A histidine projects from a helix of the nitrogen regulatory protein P-II of Alphaproteobacteria, offering a ring that can both pack and hydrogen-bond. That helix and the neighbouring strands form the site for our nanobody. Every structure and binding outcome here is computed, not measured.

Target: MIPDLHDKLRLELIIESPALRRAEDILSEANVHGWTVLPAISGFDGRRRWSRGTDISTATDMVVLICVGDENILLPLLSKLHTLLKRHIGVLDIMKVQVLRDAEF

Starting nanobody: QVQLVETGGGLVQAGGSLRLSCVASGGTISDYFVGWFRQAPGKERDFVAGILVKNGDTYYQDSVKGRFTISRDNAKNTVYLQMNSLKPEDTAVYYCKAFRLQTKLGGKADDVWGRGTLVTVSS

Predicted complex (target, then binder):
């Protein structure tokens, strides 16, 4: 027996930490049930490698917000989330995924 | 700088079809997400359909799945919205928007809206 797979959208926002609260507010206002935030340890921006703890300021640490949910809920949020990228360095990615559980479990 | 112009709107009877075009100039849209949004009178702009232009992946709101098809023509720097089985509730001004989802080093994301095209569906 093959388990049922459920189509969902995976949204990933890599962004400067000062923008995190606004991103979370956008998700919360849309009644998104869950997301995960990860700290970024290091990166390369095409010119310079950066690392958490190598700067004298930690205010510009990068974070990764990950959300998996229904397309109907997440797609309308893309324009609002993208607005954060006008004021902050970051990446907004979307990907179609399949999950083994739906949110009803 | 990328600029967008929508064409193809008009008056159509319920059950009819229209094809909207979003023509880009001033730069390629190959690295953009291009979305169609619509705004009915007195309402906010709602997402309708979108496409990742580079790989062709498409996304639809449930209310239009099976009736609308988004597509691209990279040679013409154009994204289309084929709208079939139109209903009076599809009446709105339709806007295209191009989002650059990644920023370059030291840059900010850009986006651009078109000016919109009116679609009226009569019963």
């Amino acid at each position: 027996m093959i388990p049922d797979l459920h189509d969902k959208l995976r949204l990933e926002l890599i962004i400067e930490s000062p923008a995190l609260r606004r991103a979370e507010d956008i998700l919360s206002e849309a009644n998104v049930h869950g997301w995960t935030v990860l700290p970024a340890i290091s990166g390369f921006d095409g010119r310079r490698r950066w690392s958490r703890g190598t700067d004298i300021s930690t205010a510009t640490d990068m974070v990764v917000l990950i959300c998996v949910g229904d397309e109907n809920i997440l797609l309308p949020l893309l324009s609002k989330l993208h607005t954060l990228l006008k004021r902050h360095i970051g990446v907004l990615d979307i990907m179609k995924v399949q999950v083994l559980r739906d949110a009803e479990f | 700088q990328v600029q967008l112009v929508e064409t193809g709107g008009g008056l159509v009877q319920a059950g009819g079809s229209l094809r909207l075009s979003c023509v880009a100039s001033g730069g390629t849209i190959s690295d953009y997400f291009v979305g169609w949004f619509r705004q009915a009178p007195g309402k906010e702009r709602d997402f309708v359909a979108g496409i990742l232009v580079k790989n062709g992946d498409t996304y639809y709101q449930d209310s239009v799945k099976g009736r609308f098809t988004i597509s691209r023509d990279n040679a013409k720097n154009t994204v289309y919205l084929q709208m079939n089985s139109l209903k009076p509730e599809d009446t709105a001004v339709y806007y295209c928007k191009a989002f650059r989802l990644q920023t370059k080093l030291g840059g900010k994301a850009d986006d651009v809206w078109g000016r919109g095209t009116l679609v009226t569906v009569s019963s």

The histidine is target H82. Replacements always belong to the binder and are made in the working design, the best so far, initially the starting nanobody.

We begin with Y59K, F99H, G106R and D111N. Binder Y59, in CDR2, lies against target L9, L75, I94 and K96. In CDR3, F99 meets target L78 and H82, G106 grazes target I89, and D111 pairs with target K86. Should these replacements be adopted, the target is predicted to be held more weakly. No reliable pose emerges; lost nonpolar packing or the lost salt bridge could be responsible.

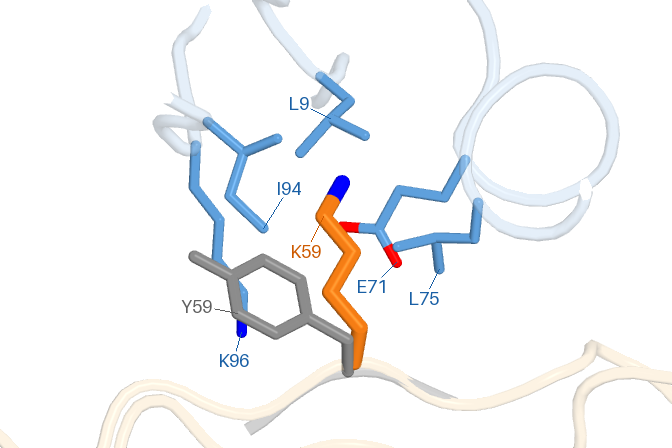
Y59K overlaid on the earlier pose, with the old side chain gray, the new orange, and target L9, L75, I94 and K96 blue. Each close-up shows one of several predicted models, with close polar atoms joined by dashes; the text follows the consensus of the predictions, so the two can differ.

The next design combines Y59D, on that same patch, with G106M, near target I89. Introduced into the working design, they produce a predicted loss in binding. The placement is uncertain, but a carboxylate probably suits the leucines poorly.

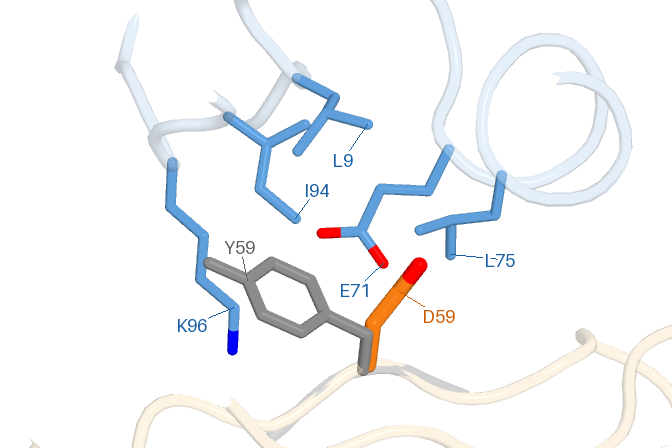
Y59D overlaid on the earlier pose, by target L9, L75 and I94.

Y59N changes that tyrosine alone. For this variant, predicted binding deteriorates, and no dependable pose results. Asparagine is uncharged, so losing the large ring appears costly in itself.

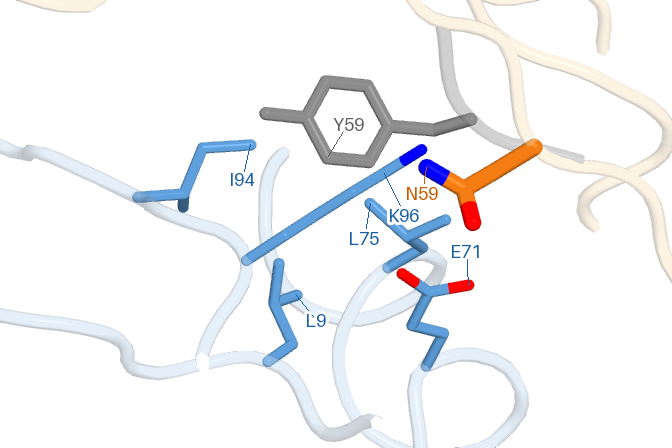
Y59N beside target L9, L75 and I94.

Now take F33H and K97R. Binder F33, in CDR1, covers target L78 and I94, while binder K97 hydrogen-bonds to target S79. The computed outcome is a loss of binding. The geometry is unresolved, though histidine may be too polar for those aliphatic neighbours.

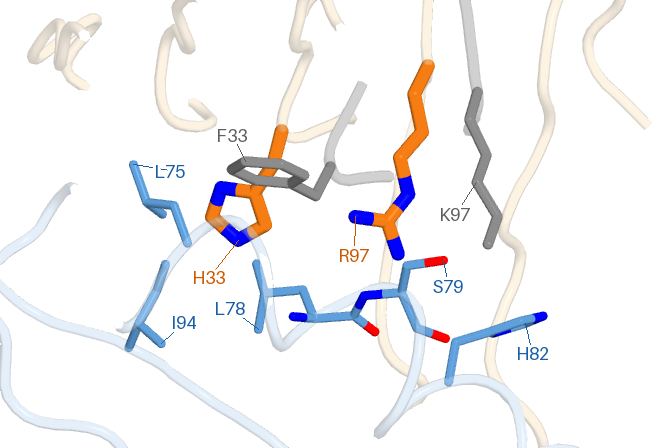
F33H and K97R near target L78, S79 and I94.

Y59F removes the tyrosine's hydroxyl at the leucine patch, and K97Y replaces the partner of target S79. Here's the takeaway: predicted binding improves, and this becomes the working design. F59 meets target L9, E71, L75 and K96, Y97 rests on target S79, and binder F33 reaches target L75. A nonpolar ring plausibly suits the patch, but either replacement could explain the gain.

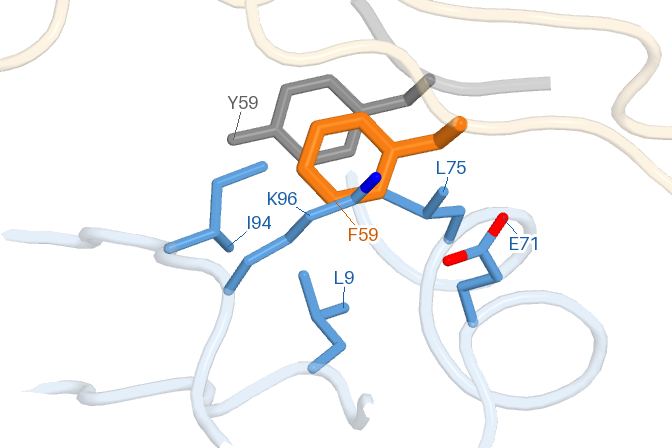
Y59F among target L9, E71, L75 and K96.

F33L and Q102S alter the ring on target L75, L78 and I94 and the glutamine on target V91. Should they be adopted, a weaker hold is expected. No trustworthy pose is found; leucine may cover less surface than the ring.

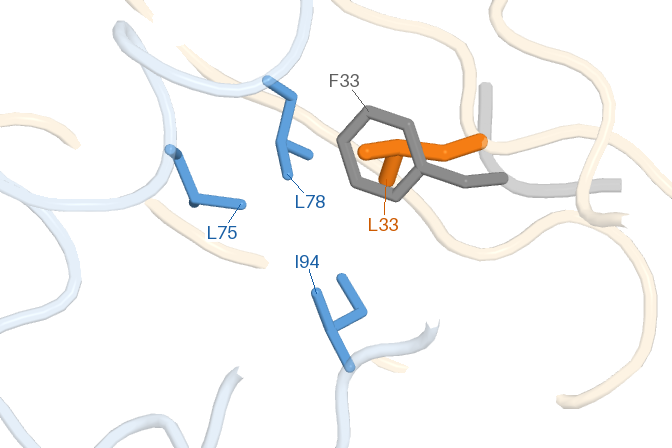
F33L beside target L75, L78 and I94.

Consider F59R, at the patch around target L9 and L75, with K104H, where lysine skims target D45 and V91. Introduced into the working design, they produce a large predicted loss. The contacts cannot be read, but charge on that nonpolar patch is the likely burden.

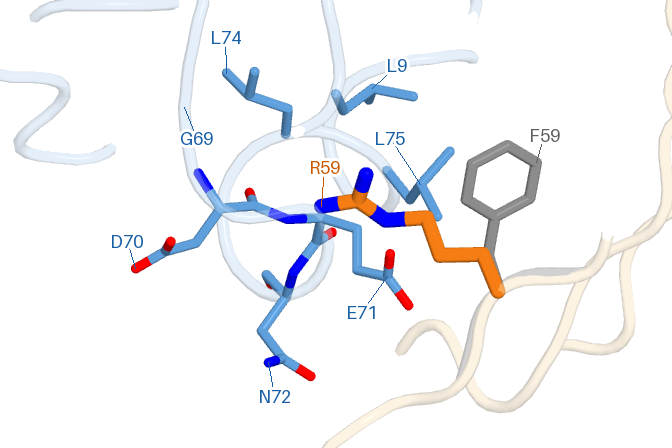
F59R overlaid on the earlier pose, near target L9, E71 and L75.

F33L returns with L101S, whose leucine only brushes target L92, D93 and I94. For this variant, modelled binding deteriorates. The pose is again unsettled. Both F33L designs lose, suggesting that the ring matters, although neither isolates it.

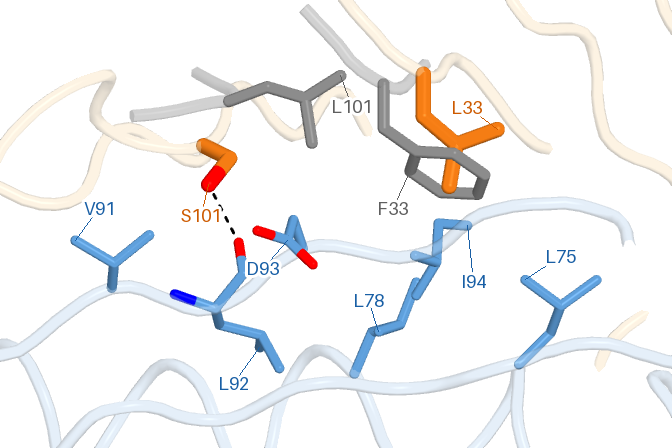
F33L and L101S near target L78, L92 and I94.

Another design joins L52I, F59H, L101N and D110H. Binder L52 touches target I94, binder F59 covers the leucine patch, and the other two lightly contact the target's strand and H82, respectively. The predicted outcome is a large loss of binding. Without a credible pose, we can only suspect the added polarity at binder positions 59 and 101.

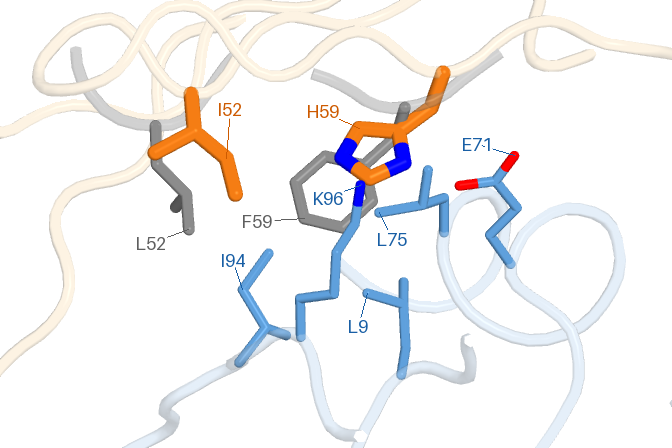
F59H and L52I by target L9, L75 and I94.

L52K and L105P replace two leucines, the first on target I94, the second on target I14, W50, M62, G90 and V91. The takeaway: computed binding improves, and both are carried forward. K52 still lies along target I94, hydrogen-bonds to its backbone and forms a salt bridge with target D93. P105 retains only target M62 and V91. The lysine's new partners offer a plausible, unisolated explanation.

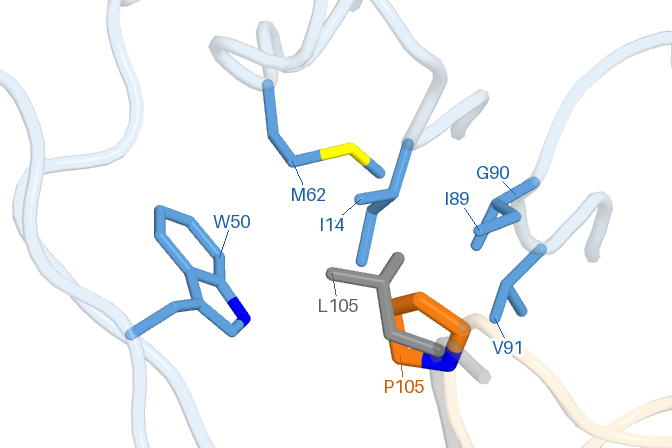
L105P with target I14, W50, M62 and V91.

Next come Y97K, F99M, R100T and T103S, all in CDR3. Y97 rests on target S79, F99 on target L78, H82 and L92; R100 grazes target H82, and T103 has no steady partner. Should these be adopted, the target is predicted to be held more tightly, so all four enter the working design. K97 hydrogen-bonds to target S79, M99 covers target L78 and H82, and the T100 backbone bonds to that histidine. S103 bonds to the backbone of target L85, H88 and G90, while binder L101 pairs backbones with target L92. This network probably seats the loop better.

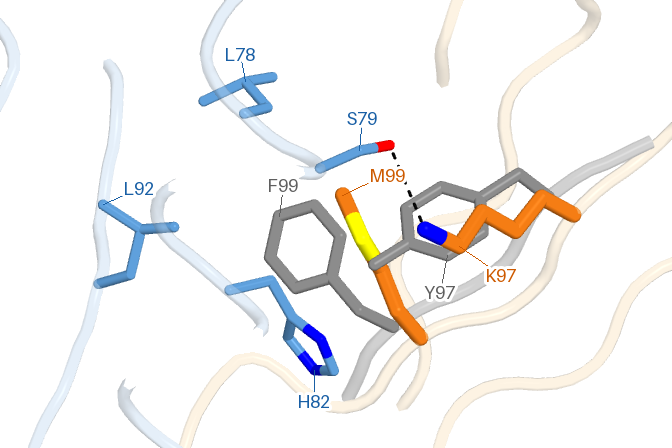
F99M and Y97K by target L78, S79 and H82.

D110W puts a large ring where aspartate scarcely reaches target H82. Introduced into the working design, it produces essentially no change in predicted binding and is not kept. Tryptophan also just brushes the histidine, so its bulk apparently goes unused.

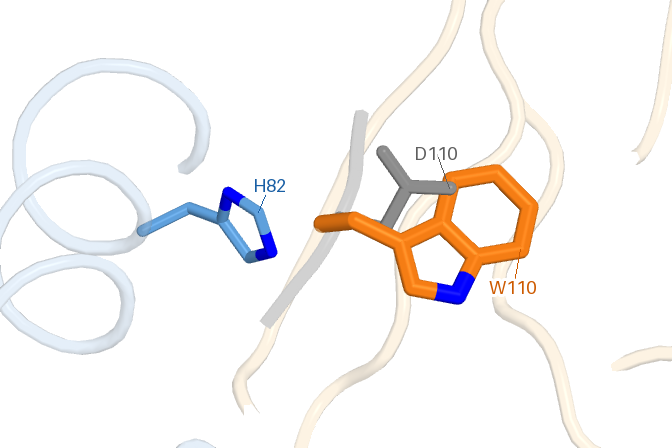
D110W near target H82.

F59Y and S103V change the ring on the leucine patch and the serine bonded to the target's backbone. For this variant, binding is expected to deteriorate. Y59 gains a hydrogen bond to the backbone of target I94, but V103 loses those to target L85 and H88. Valine's lack of a hydroxyl may outweigh the new bond.

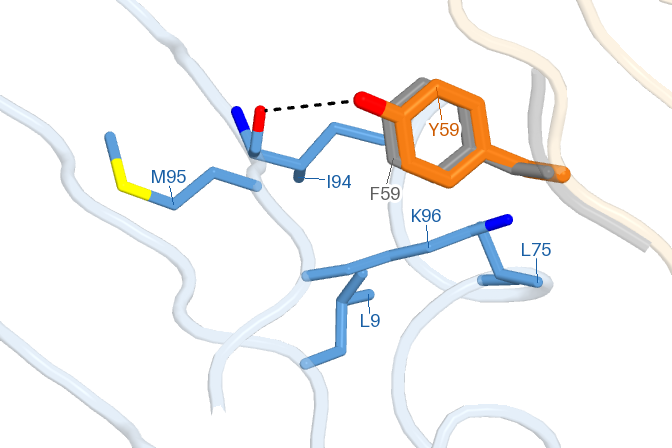
F59Y among target L9, L75, I94 and K96.

M99F, T100R, S103T and P105L restore starting residues at positions touching the target from L78 to G90. The modelled outcome is a loss of binding. F99 misses target L78, L105 leaves target I89, and T103 bonds only to target G90. Threonine's extra methyl may hinder the hydroxyl's placement, though the replacements cannot be separated.

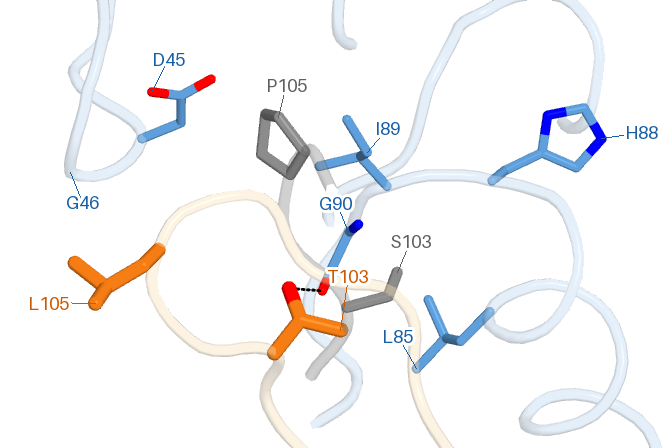
S103T and P105L near target L85, H88, I89 and G90.

K104Y and P105F introduce rings where lysine skims target I89 and proline presses against it. The takeaway: predicted binding deteriorates. Both rings reach target D45, and the tyrosine also target V91, but binder M99 leaves target L78. The new contacts may come at the expense of the loop's seating.

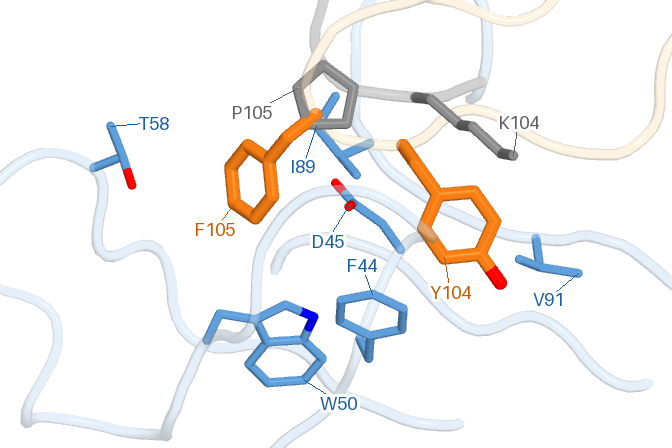
K104Y and P105F near target D45, I89 and V91.

F33R replaces the ring on target L78 and I94, and L101F the leucine paired with target L92. Should they be adopted, a far weaker hold is predicted. No reliable arrangement appears; charge against nonpolar residues and crowding beside the strand are both possible causes.

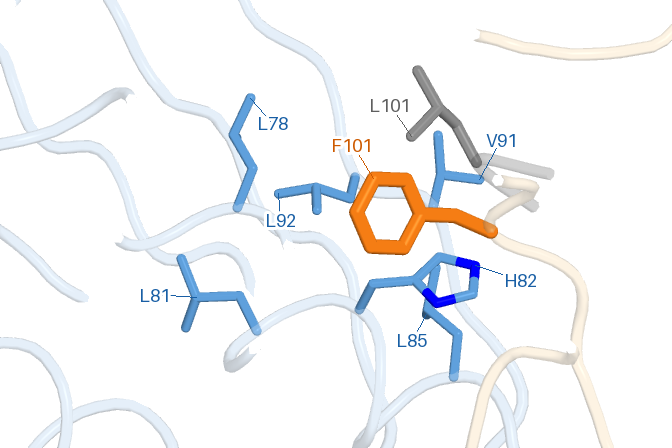
L101F overlaid on the earlier pose, by target L78, L85 and L92.

G107K adds a side chain where glycine has no lasting target contact. Introduced into the working design, it produces a predicted gain and is kept. K107 has no steady partner either, so direct contact does not explain the result. The loop may shift: binder K108 now meets target R87 and H88, and binder S103 meets target I89 while giving up its side-chain bond to target G90.

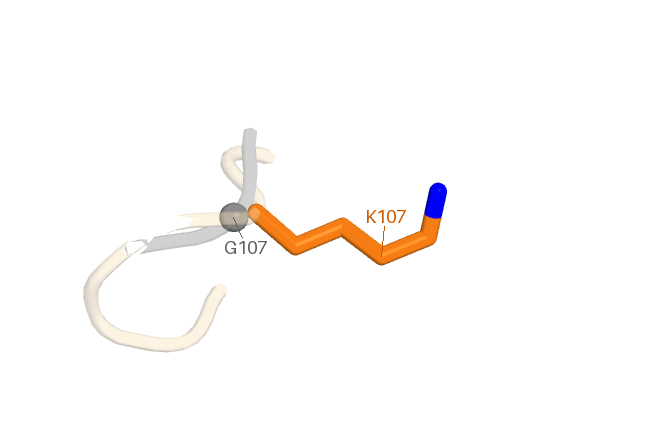
G107K, with no target residue close enough to draw.

S103M replaces the serine bonded to the backbone of target L85 and H88. For this variant, computed binding deteriorates. M103 still touches target L85 and pairs backbones with target G90, but the hydroxyl's bonds vanish, as do other CDR3 contacts with target L78, H82 and H88. This single replacement supports serine as an anchor for the loop.

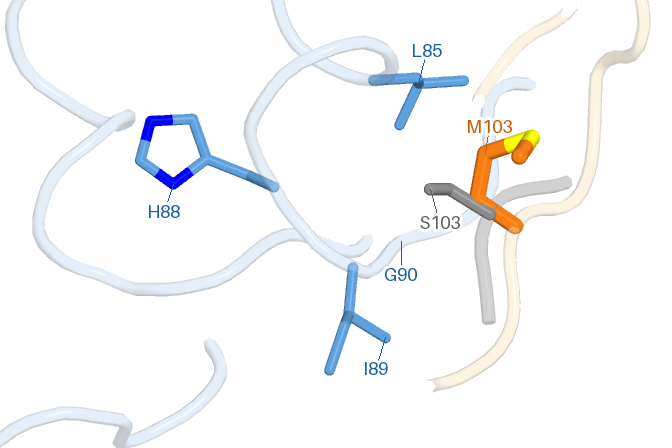
S103M beside target L85, H88, I89 and G90.

The best design overall carries L52K, Y59F, F99M, R100T, T103S, L105P and G107K, and is predicted to bind far better than the start.

Final nanobody: QVQLVETGGGLVQAGGSLRLSCVASGGTISDYFVGWFRQAPGKERDFVAGIKVKNGDTFYQDSVKGRFTISRDNAKNTVYLQMNSLKPEDTAVYYCKAMTLQSKPGKKADDVWGRGTLVTVSS

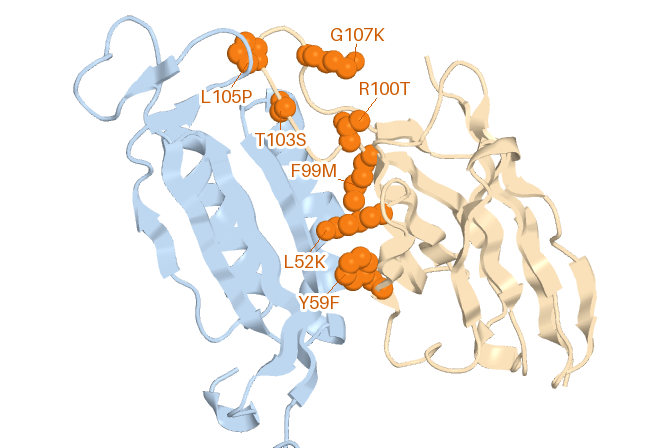
The final complex, target pale blue and binder pale orange, with side chains that differ from the start as orange spheres.

The predictions favor nonpolar rings where the target's helix meets its strands: binder F59 over target L9, L75 and I94, and binder F33 over target L78 and I94. Around them, the favored design places binder K52 at target D93, K97 at target S79 and D111 at target K86, with M99 against target H82 and L101 along target L92. Most of these assignments rest on combined replacements. Better isolated are the preferences for a small serine at binder position 103, bonding to the target's backbone, and for lysine over glycine at 107, apparently an indirect effect.

The predictions argue against charged or strongly polar residues at binder positions 33 and 59, and against branched or longer side chains at 103. Added rings at binder positions 104, 105 and 110 bring no predicted benefit.